User: How does this 87-residue minibinder sit on its target, a DUF5018 domain-containing protein from Sphingobacteriaceae?

Target: MKKIILLLLVCATLTYSCNKDAEIYPATNSSLAKISSFRLVTETGQNAAANVTIDAEKGTITVKANTGISLGRLFPSATVSEGAIVEPALGTYTDFSKPVVYTVIAGNRQDKKTWTVKVN

Starting binder: SKSFREALREAKNLLQQFVRRYGPDAYEELYRELLKIRQNGGKKGDAKAVIKILEKRLKDAEKNRKSPKDEDAIPALKLAIKLLKEA

Structure prediction before any mutation:
Amino acid sequence: MKKIILLLLVCATLTYSCNKDAEIYPATNSSLAKISSFRLVTETGQNAAANVTIDAEKGTITVKANTGISLGRLFPSATVSEGAIVEPALGTYTDFSKPVVYTVIAGNRQDKKTWTVKVN
Amino acid sequence: SKSFREALREAKNLLQQFVRRYGPDAYEELYRELLKIRQNGGKKGDAKAVIKILEKRLKDAEKNRKSPKDEDAIPALKLAIKLLKEA
């Protein structure tokens, strides 16, 4: 009985969080899953990117890092299509020493596009 | 140059992704202000209230650097403030 109560409490908190997300990020009719700009910032707030190339056809983002920038802990942000969301979330320190893959989920929550970020 | 609407969208996406990761309760006041701006089409004048809230939240986060939420919140808040001010 106590184990069942604990399980129900955990489930309730998860459903509450999901409902609040839907309230704030409602689905739309848009099929667009584009990244139109991409930014990398260091721990000291410096722009890490000397150049950013976005190839929407291939779903690739190629970043040339500034000289001397460590790639293991960079802070990404992006402009995506209206109503779209990104998995995994941006806005957290990420290791870009190897390619990183993001899935952009369109406003319609059906259309998705993978985007690969490579930092050189 | 970047338009104000693009700056607002990037700031919103940045904070939306942060809250999606850590839950909306941590930044509920900010989220509701961003929702109002989104619903009203977004204007430069509307950003003033958001910037004030972000600056207050940044000050609080800098005092309390004890959790992963604060660690990611500081750069997110700084970047969002920068984007909104520069647009």
């Amino acid at each position: 009985m106590k184990k069942i109560i604990l399980l129900l409490l955990v489930c309730a908190t998860l459903t509450y969080s999901c409902n609040k997300d839907a309230e704030i990020y409602p689905a739309t009719n848009s099929s667009l899953a584009k990244i139109s700009s991409f930014r990398l910032v260091t721990e000291t707030g410096q722009n890490a990117a000397a150049n950013v190339t976005i190839d929407a056809e291939k779903g690739t983002i190629t970043v040339k890092a500034n000289t001397g920038i460590s790639l293991g802990r960079l802070f990404p942000s992006a402009t995506v299509s209206e109503g779209a969301i990104v998995e995994p979330a941006l806005g957290t320190y990420t290791d870009f020493s190897k390619p990183v893959v993001y899935t952009v989920i369109a406003g319609n929550r059906q259309d998705k596009k993978t985007w690969t970020v490579k930092v050189n | 140059s970047k338009s104000f609407r693009e700056a607002l969208r990037e700031a919103k996406n940045l904070l939306q992704q942060f809250v999606r990761r850590y839950g909306p309760d941590a930044y509920e006041e900010l989220y509701r202000e961003l929702l109002k701006i989104r619903q009203n089409g977004g204007k430069k004048g509307d950003a003033k209230a958001v910037i004030k809230i972000l600056e207050k939240r940044l000050k609080d986060a800098e005092k309390n650097r004890k959790s992963p939420k604060d660690e990611d919140a500081i750069p997110a808040l700084k970047l969002a403030i920068k984007l909104l001010k520069e647009a």

Advisor: All structures and binding effects here are computed, not measured. The binder's first helix supplies Glu10 to target Arg39, Gln16 to target Tyr25 and Arg20 to target Glu87. Its second helix meets target Lys20 and Ile24, and its fourth lies against target Phe75, Thr92 and Tyr93. Each step changes the best binder so far, called the template.

User: Binder Leu15 has no stable contact, while Arg21 and Asp72 rest on target Thr92, Asp72 with a hydrogen bond. Does Leu15Phe/Arg21His/Asp72Lys improve or worsen binding?

Advisor: It worsens predicted binding greatly, leaving no reliable pose. Replacing a short acid with a long positive side chain may disrupt the bond to target Thr92, though any of the changes could contribute.

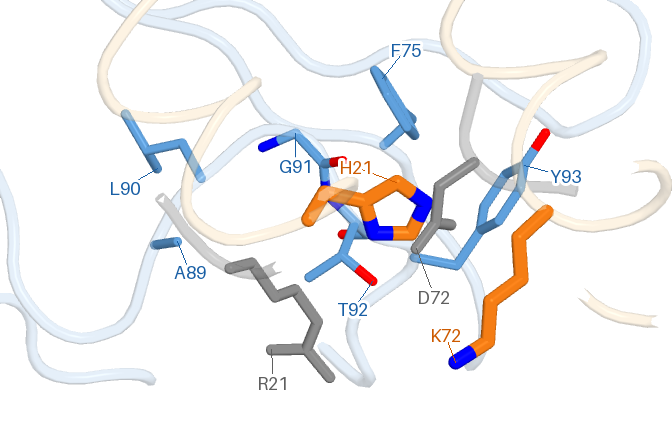
Asp72Lys and Arg21His are overlaid on the earlier pose near target Thr92 and Tyr93, with old side chains gray, new ones orange and target residues blue. In every panel, a dashed line is a polar contact in that particular model; the text counts only contacts that most of the models share.

User: Binder Glu10 pairs with target Arg39 and hydrogen-bonds to its Ser77, Leu35 grazes target Ile24, and Asp72 holds target Thr92. What would you expect Glu10Ser/Leu35Val/Asp72Phe to do to binding?

Advisor: Probably weaken it severely; no convincing complex is predicted. Serine lacks glutamate's charge and the phenylalanine ring cannot replace aspartate's hydrogen bond, so two polar anchors may go together.

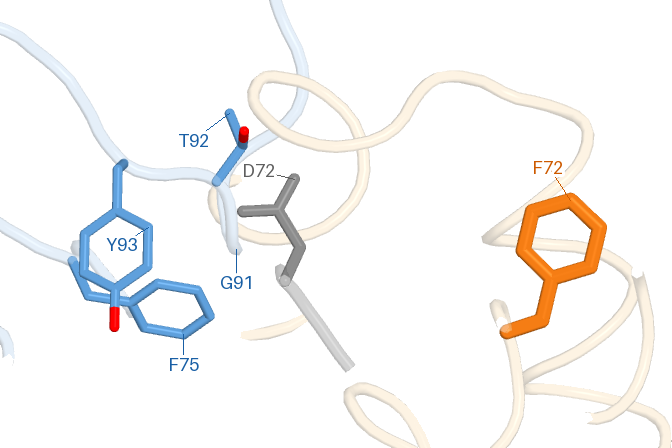
Asp72Phe is overlaid on the earlier pose near target Phe75, Thr92 and Tyr93.

User: Would Glu10Tyr/Arg21Gln, replacing the partners of target Arg39 and Thr92, help engagement?

Advisor: No, it is predicted to hinder engagement badly, and the binder finds no dependable placement. Bulky, neutral tyrosine is plausibly a poor substitute for an acid beside target Arg39.

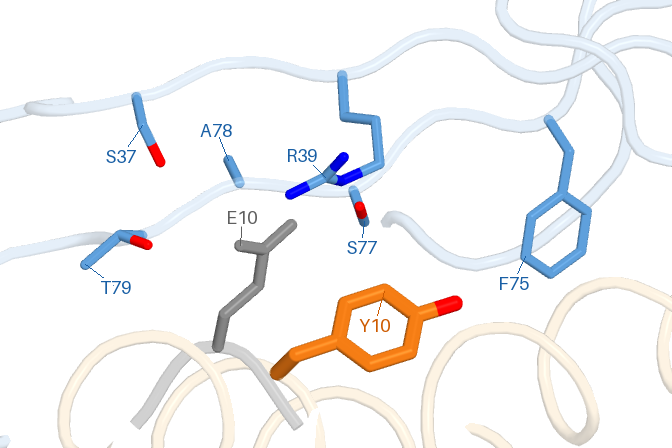
Glu10Tyr is overlaid on the earlier pose near target Arg39 and Ser77.

User: Binder Lys12 brushes target Glu82, Asn13 skims target Ala78 through Val80, and Gln16 meets target Tyr25 through packing and a backbone hydrogen bond. Should I prioritize Lys12Ile/Asn13Gln/Gln16Arg?

Advisor: Yes, predicted binding rises, and this becomes the template. Gln13 rests on target Thr79 and hydrogen-bonds to the target's Val80 backbone, Arg16 spans target Ile24 and Tyr25, and Ile12 has no lasting contact. Longer reach at 13 and 16 may explain the gain, but the credit cannot be divided.

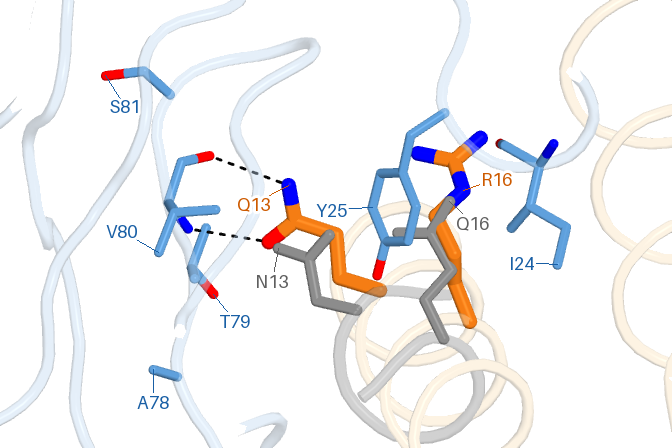
Gln16Arg and Asn13Gln appear with target Ile24, Tyr25, Thr79 and Val80.

User: Binder Glu28 and Glu71 form salt bridges with target Lys20 and Arg73, while Pro68 has no regular partner. If we make Glu28Gln/Pro68Gly/Glu71Lys, do we lose affinity?

Advisor: No, predicted affinity is roughly kept, and the template stays. Both bridges disappear, and Gln28 only grazes target Asp21. The binder shifts, gaining contacts with target Thr79 and Glu82 that may compensate.

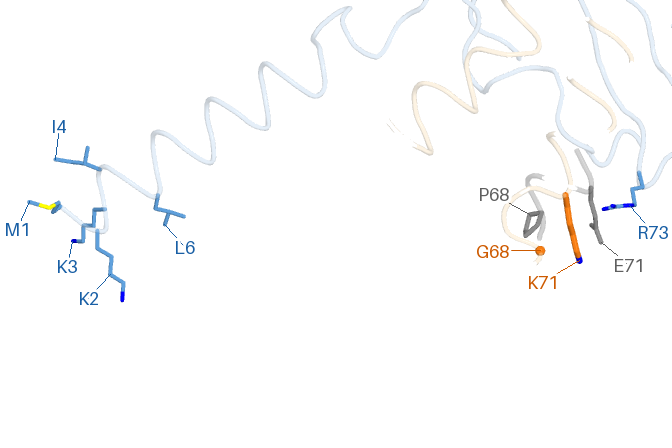
Glu71Lys and Pro68Gly appear with target Arg73 and the target's amino-terminal residues.

User: Binder Arg9 bonds to target Val80 and Glu82, Glu10 to target Arg39, and Glu28 to target Lys20; Gln17 touches target Tyr25 and Leu90. Label Arg9Thr/Glu10Thr/Gln17Ile/Glu28Trp as gain, loss or neutral.

Advisor: A large predicted loss. In a shifted pose, Thr9 brushes target Thr79, Thr10 hydrogen-bonds to it, Ile17 rests on target Leu90, and Trp28 finds no partner. These contacts apparently cannot replace the lost salt bridges.

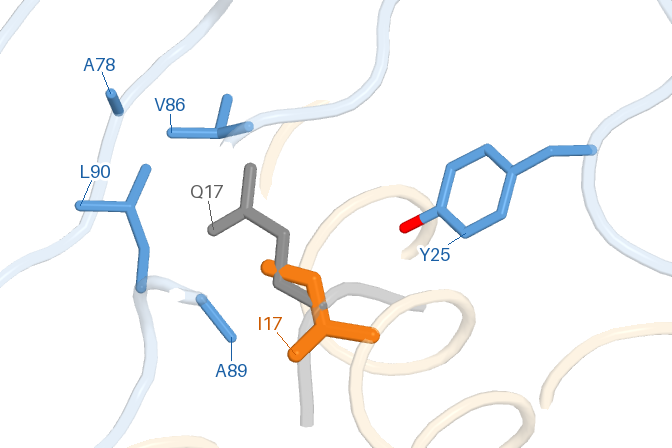
Gln17Ile appears with target Tyr25, Val86 and Leu90.

User: Binder Arg9 bonds to target Val80 and Glu82, and Arg16 covers target Ile24 and Tyr25. Does Arg9Leu/Arg16Pro improve or worsen binding?

Advisor: It improves predicted binding and becomes the template. The binder repositions, with Leu9 against target Thr79 and Glu82, and Pro16 against target Tyr25. Binder Arg5 takes over the bridge to target Glu82, so leucine may add packing at little cost. Proline usually strains a helix, and its own effect is unresolved.

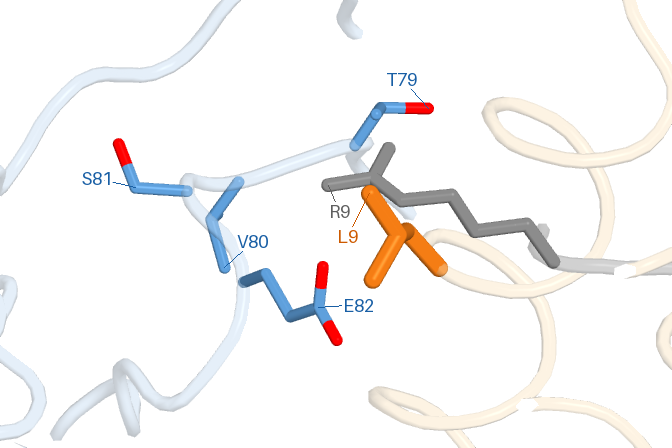
Arg9Leu appears with target Thr79 and Glu82.

User: Binder Gln17 now hydrogen-bonds to the target backbone at Leu90 and Gly91, and Ala76 touches target Phe75. What would Gln17Asn/Ala76Thr do to binding?

Advisor: The prediction is a sharp weakening. Asn17 rests on target Ala89, and Thr76 bonds to the target's Gly91 backbone. In this pose, the shorter amide probably cannot reach glutamine's partners.

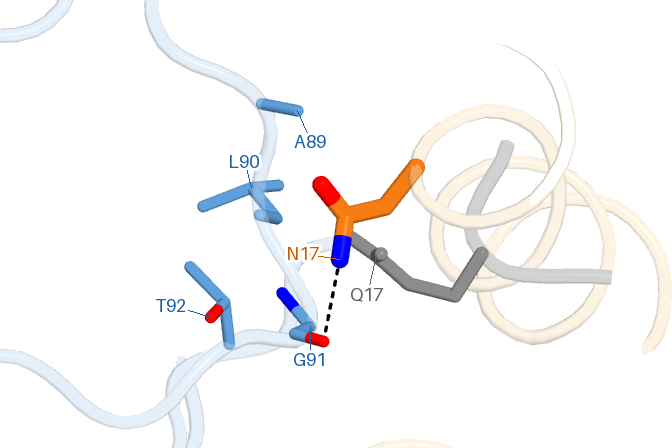
Gln17Asn appears with target Ala89, Leu90 and Gly91.

User: Binder Glu28 now lacks a partner, Pro75 lies on target Phe75 and Tyr93, and Ala76 on target Phe75. Would Glu28Lys/Pro75Ala/Ala76Thr help engagement?

Advisor: No, modelled engagement suffers. Lys28 stays free and Ala75 keeps both aromatic contacts. Thr76 bonds to the target's Gly91 backbone while binder Gln17 loses its bond there, suggesting competition. The bridge to target Arg73 also goes.

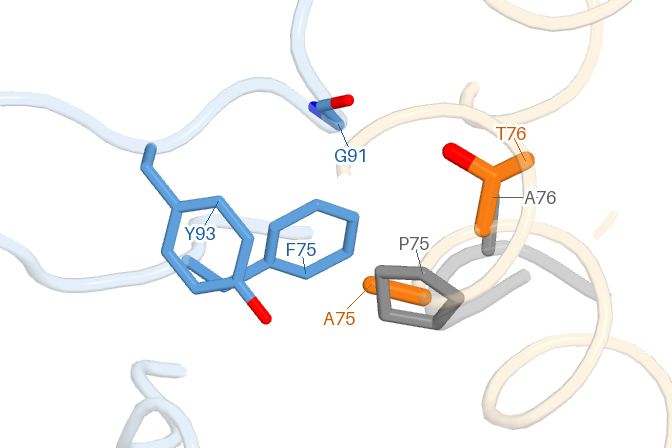
Pro75Ala and Ala76Thr appear with target Phe75, Gly91 and Tyr93.

User: Binder Glu10 holds target Arg39 and Ser77, Leu14 leans on that serine, Asp72 bonds to target Thr92 and Tyr93, and Pro75 meets target Phe75 and Tyr93. Should I prioritize Glu10Gly/Leu14Asp/Asp72Asn/Pro75Ser?

Advisor: No, predicted binding falls steeply, with no trustworthy pose. Likely causes include removing both acids, loosening the helix with glycine and putting a charge where leucine packs.

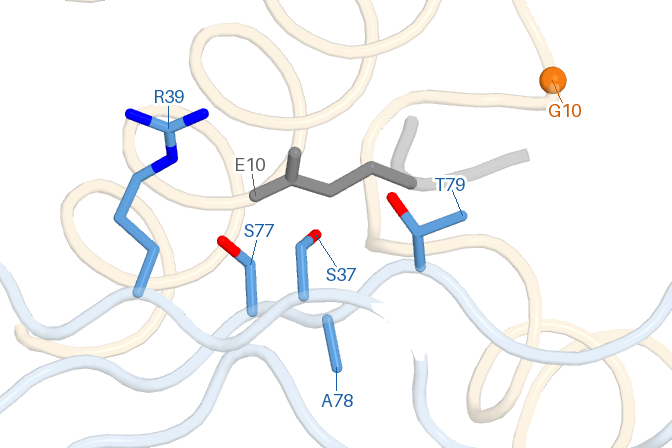
Glu10Gly is overlaid on the earlier pose near target Arg39, Ser77 and Thr79.

User: Binder Arg5 pairs with target Glu82, Ile12 engages target Tyr25, Leu15 grazes that tyrosine, and Arg20 skims target Ala89. With Arg5Pro/Ile12Tyr/Leu15Phe/Arg20Met, do we lose affinity?

Advisor: Yes, predicted affinity falls heavily, and no clear pose emerges. Another proline may distort the first helix, and the new rings may crowd target Tyr25.

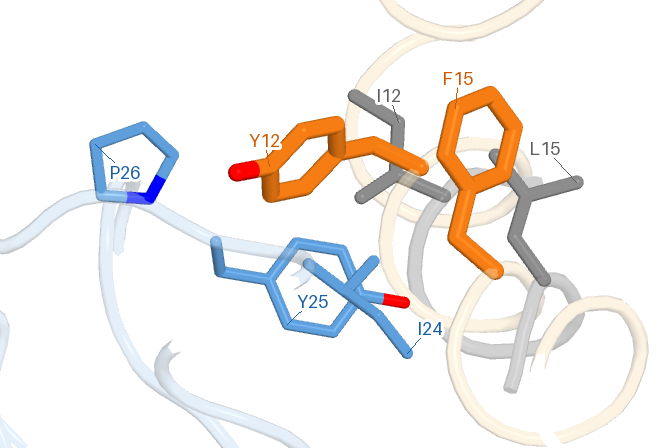
Ile12Tyr and Leu15Phe are overlaid on the earlier pose near target Ile24, Tyr25 and Pro26.

User: Binder Arg5 pairs with target Glu82, Pro16 touches target Tyr25, Gln17 bonds to target Leu90 and Gly91, and Pro75 meets target Phe75 and Tyr93. Is Arg5Lys/Pro16Arg/Gln17Asn/Pro75Ala a gain, a loss or neutral?

Advisor: A predicted gain, and the new template. Lys5 disengages and Ala75 keeps its neighbors. As the pose shifts, Arg16 covers target Ile24 and Tyr25 and bonds to the former's backbone, while Asn17 hydrogen-bonds to target Tyr25. Binder Arg20 gains bridges to target Asp21 and Glu87. Asparagine seems to suit this arrangement better than the earlier one.

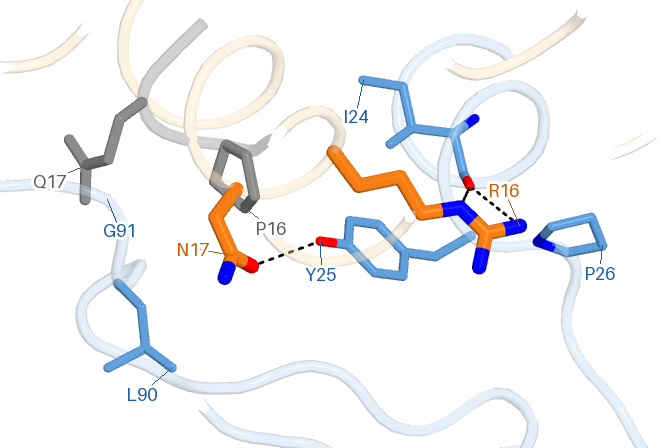
Gln17Asn and Pro16Arg appear near target Ile24, Tyr25 and Leu90, with the old binder overlaid on the new pose.

User: Binder Leu9 rests on target Thr79, and Leu14 on target Ser77. Does Leu9Ala/Leu14Phe improve or worsen binding?

Advisor: It worsens predicted binding greatly. Ala9 loses contact, Phe14 extends to target Gly91, and binder Arg16 and Asn17 lose their hydrogen bonds. Less bulk at one site and more at the other may unsettle the helix.

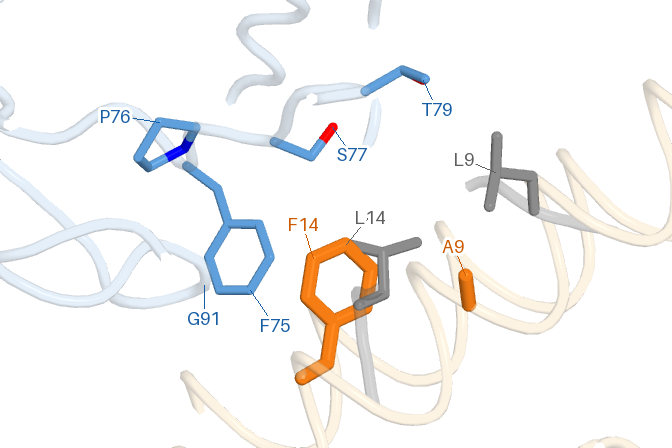
Leu14Phe and Leu9Ala appear with target Ser77, Thr79 and Gly91.

User: Binder Arg20 bridges target Asp21 and Glu87, and Glu71 pairs with target Arg73. What do you expect from Arg20Asn/Glu71Leu?

Advisor: Weaker binding is expected. Asn20 only brushes target Val86 and Ala89, and Leu71 grazes target Arg73 and Tyr93. Losing Arg20's bridges may matter more, since an earlier template tolerates losing Glu71.

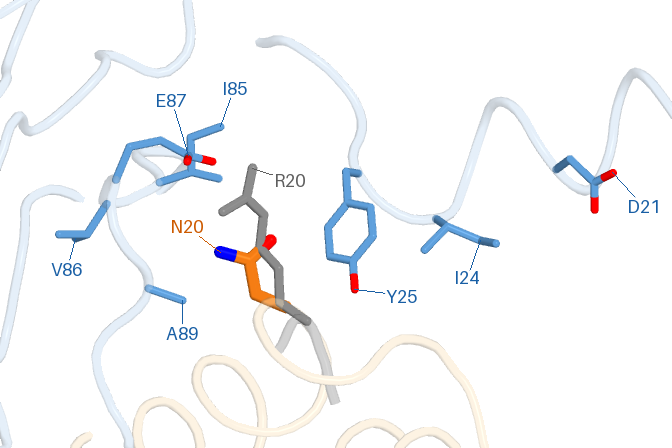
Arg20Asn appears with target Asp21, Tyr25 and Glu87.

User: Binder Leu15, Leu35 and Leu54 make no lasting target contact. Would Leu15Val/Leu35Ile/Leu54Met help engagement?

Advisor: No, predicted engagement seems unaffected, so the template stays. The replacements also remain off the interface, and probably preserve the binder's hydrophobic packing.

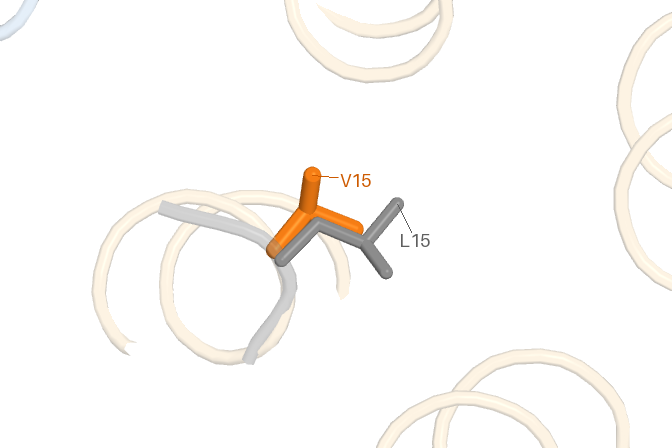
Leu15Val appears with no target residue close enough to draw.

User: Binder Arg16 covers target Ile24 and Tyr25, Asn17 bonds to that tyrosine, Ala76 touches target Phe75, and Leu79 meets target Arg39 and Val41. Should I prioritize Arg16Gln/Asn17Gln/Ala76Asn/Leu79Gln?

Advisor: No, predicted binding drops sharply. Gln17 engages target Val86 and Leu90, and Asn76 stays on target Phe75, but Gln16 and Gln79 make only glancing contacts. Packing probably suffers on both helices.

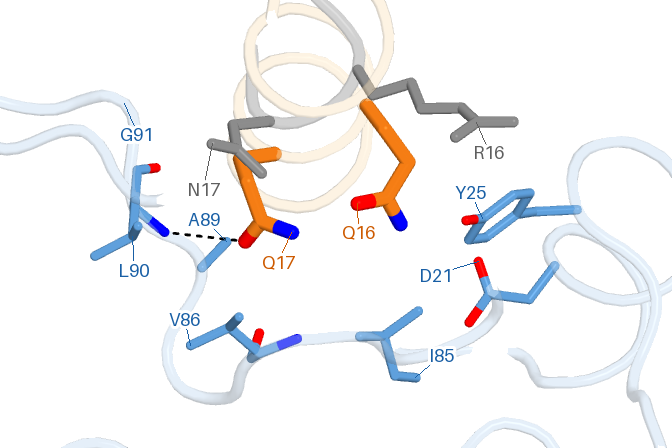
Asn17Gln and Arg16Gln appear with target Tyr25, Ile85, Val86 and Leu90.

User: Binder Leu14 rests on target Ser77, Arg32 bonds to the target's Glu23 backbone, and Leu83 grazes target Arg39. Does Leu14Ile/Arg32His/Leu83Tyr cost affinity?

Advisor: Yes, predicted affinity falls a long way. Ile14 keeps its neighbor and Tyr83 leans on target Arg39, but His32 disengages. Binder Glu10 and Asn17 lose hydrogen bonds, perhaps because the new shapes disturb the fit.

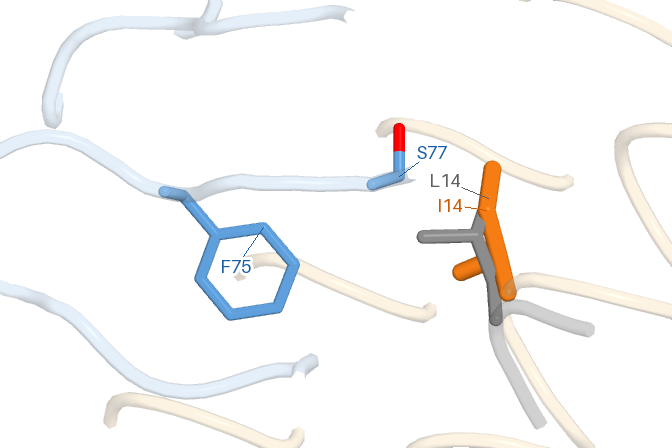
Leu14Ile appears with target Phe75 and Ser77.

User: Binder Glu10 engages target Arg39, Ser77 and Thr79, and Glu71 pairs with target Arg73. Label Glu10Pro/Glu71Tyr as gain, loss or neutral.

Advisor: A predicted loss. Both replacements merely brush those arginines. Neither carries a negative charge, so the missing salt bridges are a likely cause.

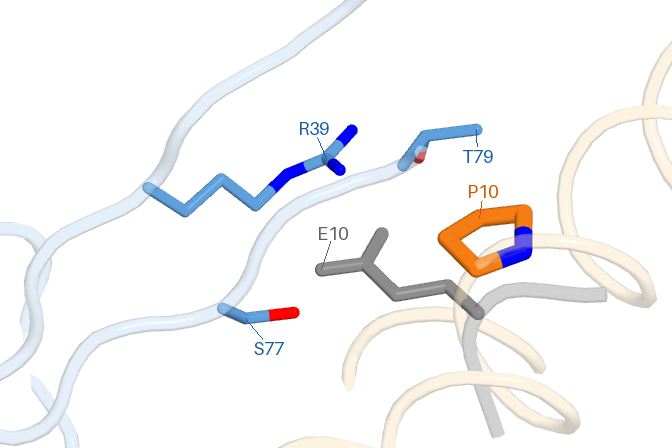
Glu10Pro appears with target Arg39, Ser77 and Thr79.

User: Binder Leu35 is off the interface, and Ala76 touches target Phe75. Does Leu35Ile/Ala76Thr improve or worsen binding?

Advisor: Neither; the prediction looks neutral, and the template stays. Ile35 remains uninvolved. Thr76 only skims target Phe75, but binder Asp72 now rests on that ring, possibly compensating.

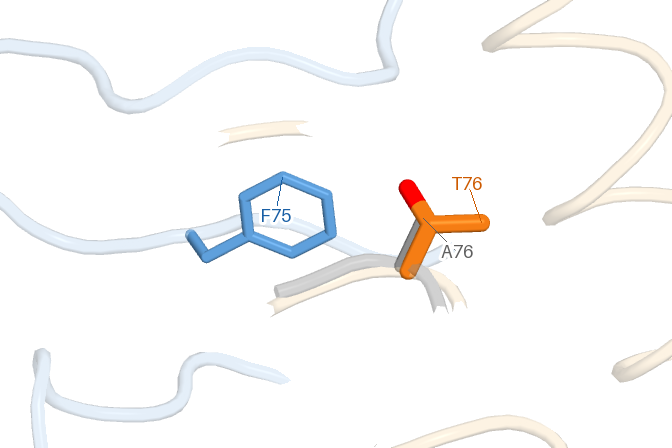
Ala76Thr appears with target Phe75.

User: Which design is best overall?

Advisor: The template from step twelve, which differs from the start by Arg5Lys/Arg9Leu/Lys12Ile/Asn13Gln/Gln16Arg/Gln17Asn/Pro75Ala. Its predicted binding is far better, and its interface is confidently modelled.

Final binder: SKSFKEALLEAIQLLRNFVRRYGPDAYEELYRELLKIRQNGGKKGDAKAVIKILEKRLKDAEKNRKSPKDEDAIAALKLAIKLLKEA

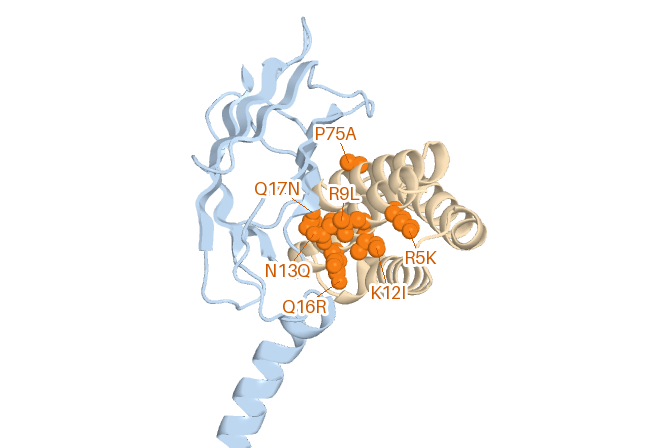
The final complex shows the target in pale blue, the binder in pale orange and side chains differing from the start as orange spheres.

User: What does this target want from a binder?

Advisor: The predictions favor acids at binder positions 10 and 72, the first facing target Arg39 and Ser77, the second target Thr92 and Tyr93. They favor Arg16 and Asn17 together around target Ile24 and Tyr25, with a long, positive Arg20 reaching target Asp21 and Glu87. For packing, they favor leucines at 9, 14 and 79, against target Thr79, Ser77 and Val41 respectively, and accommodate small alanines at 75 and 76 against target Phe75.

They argue against replacing binder Glu10, Leu14 or Asp72, since every step doing so fares worse, while conservative changes away from the interface offer little. Because the changes come in groups, these preferences are inferences, and position 17 suggests that the best side chain depends on the pose.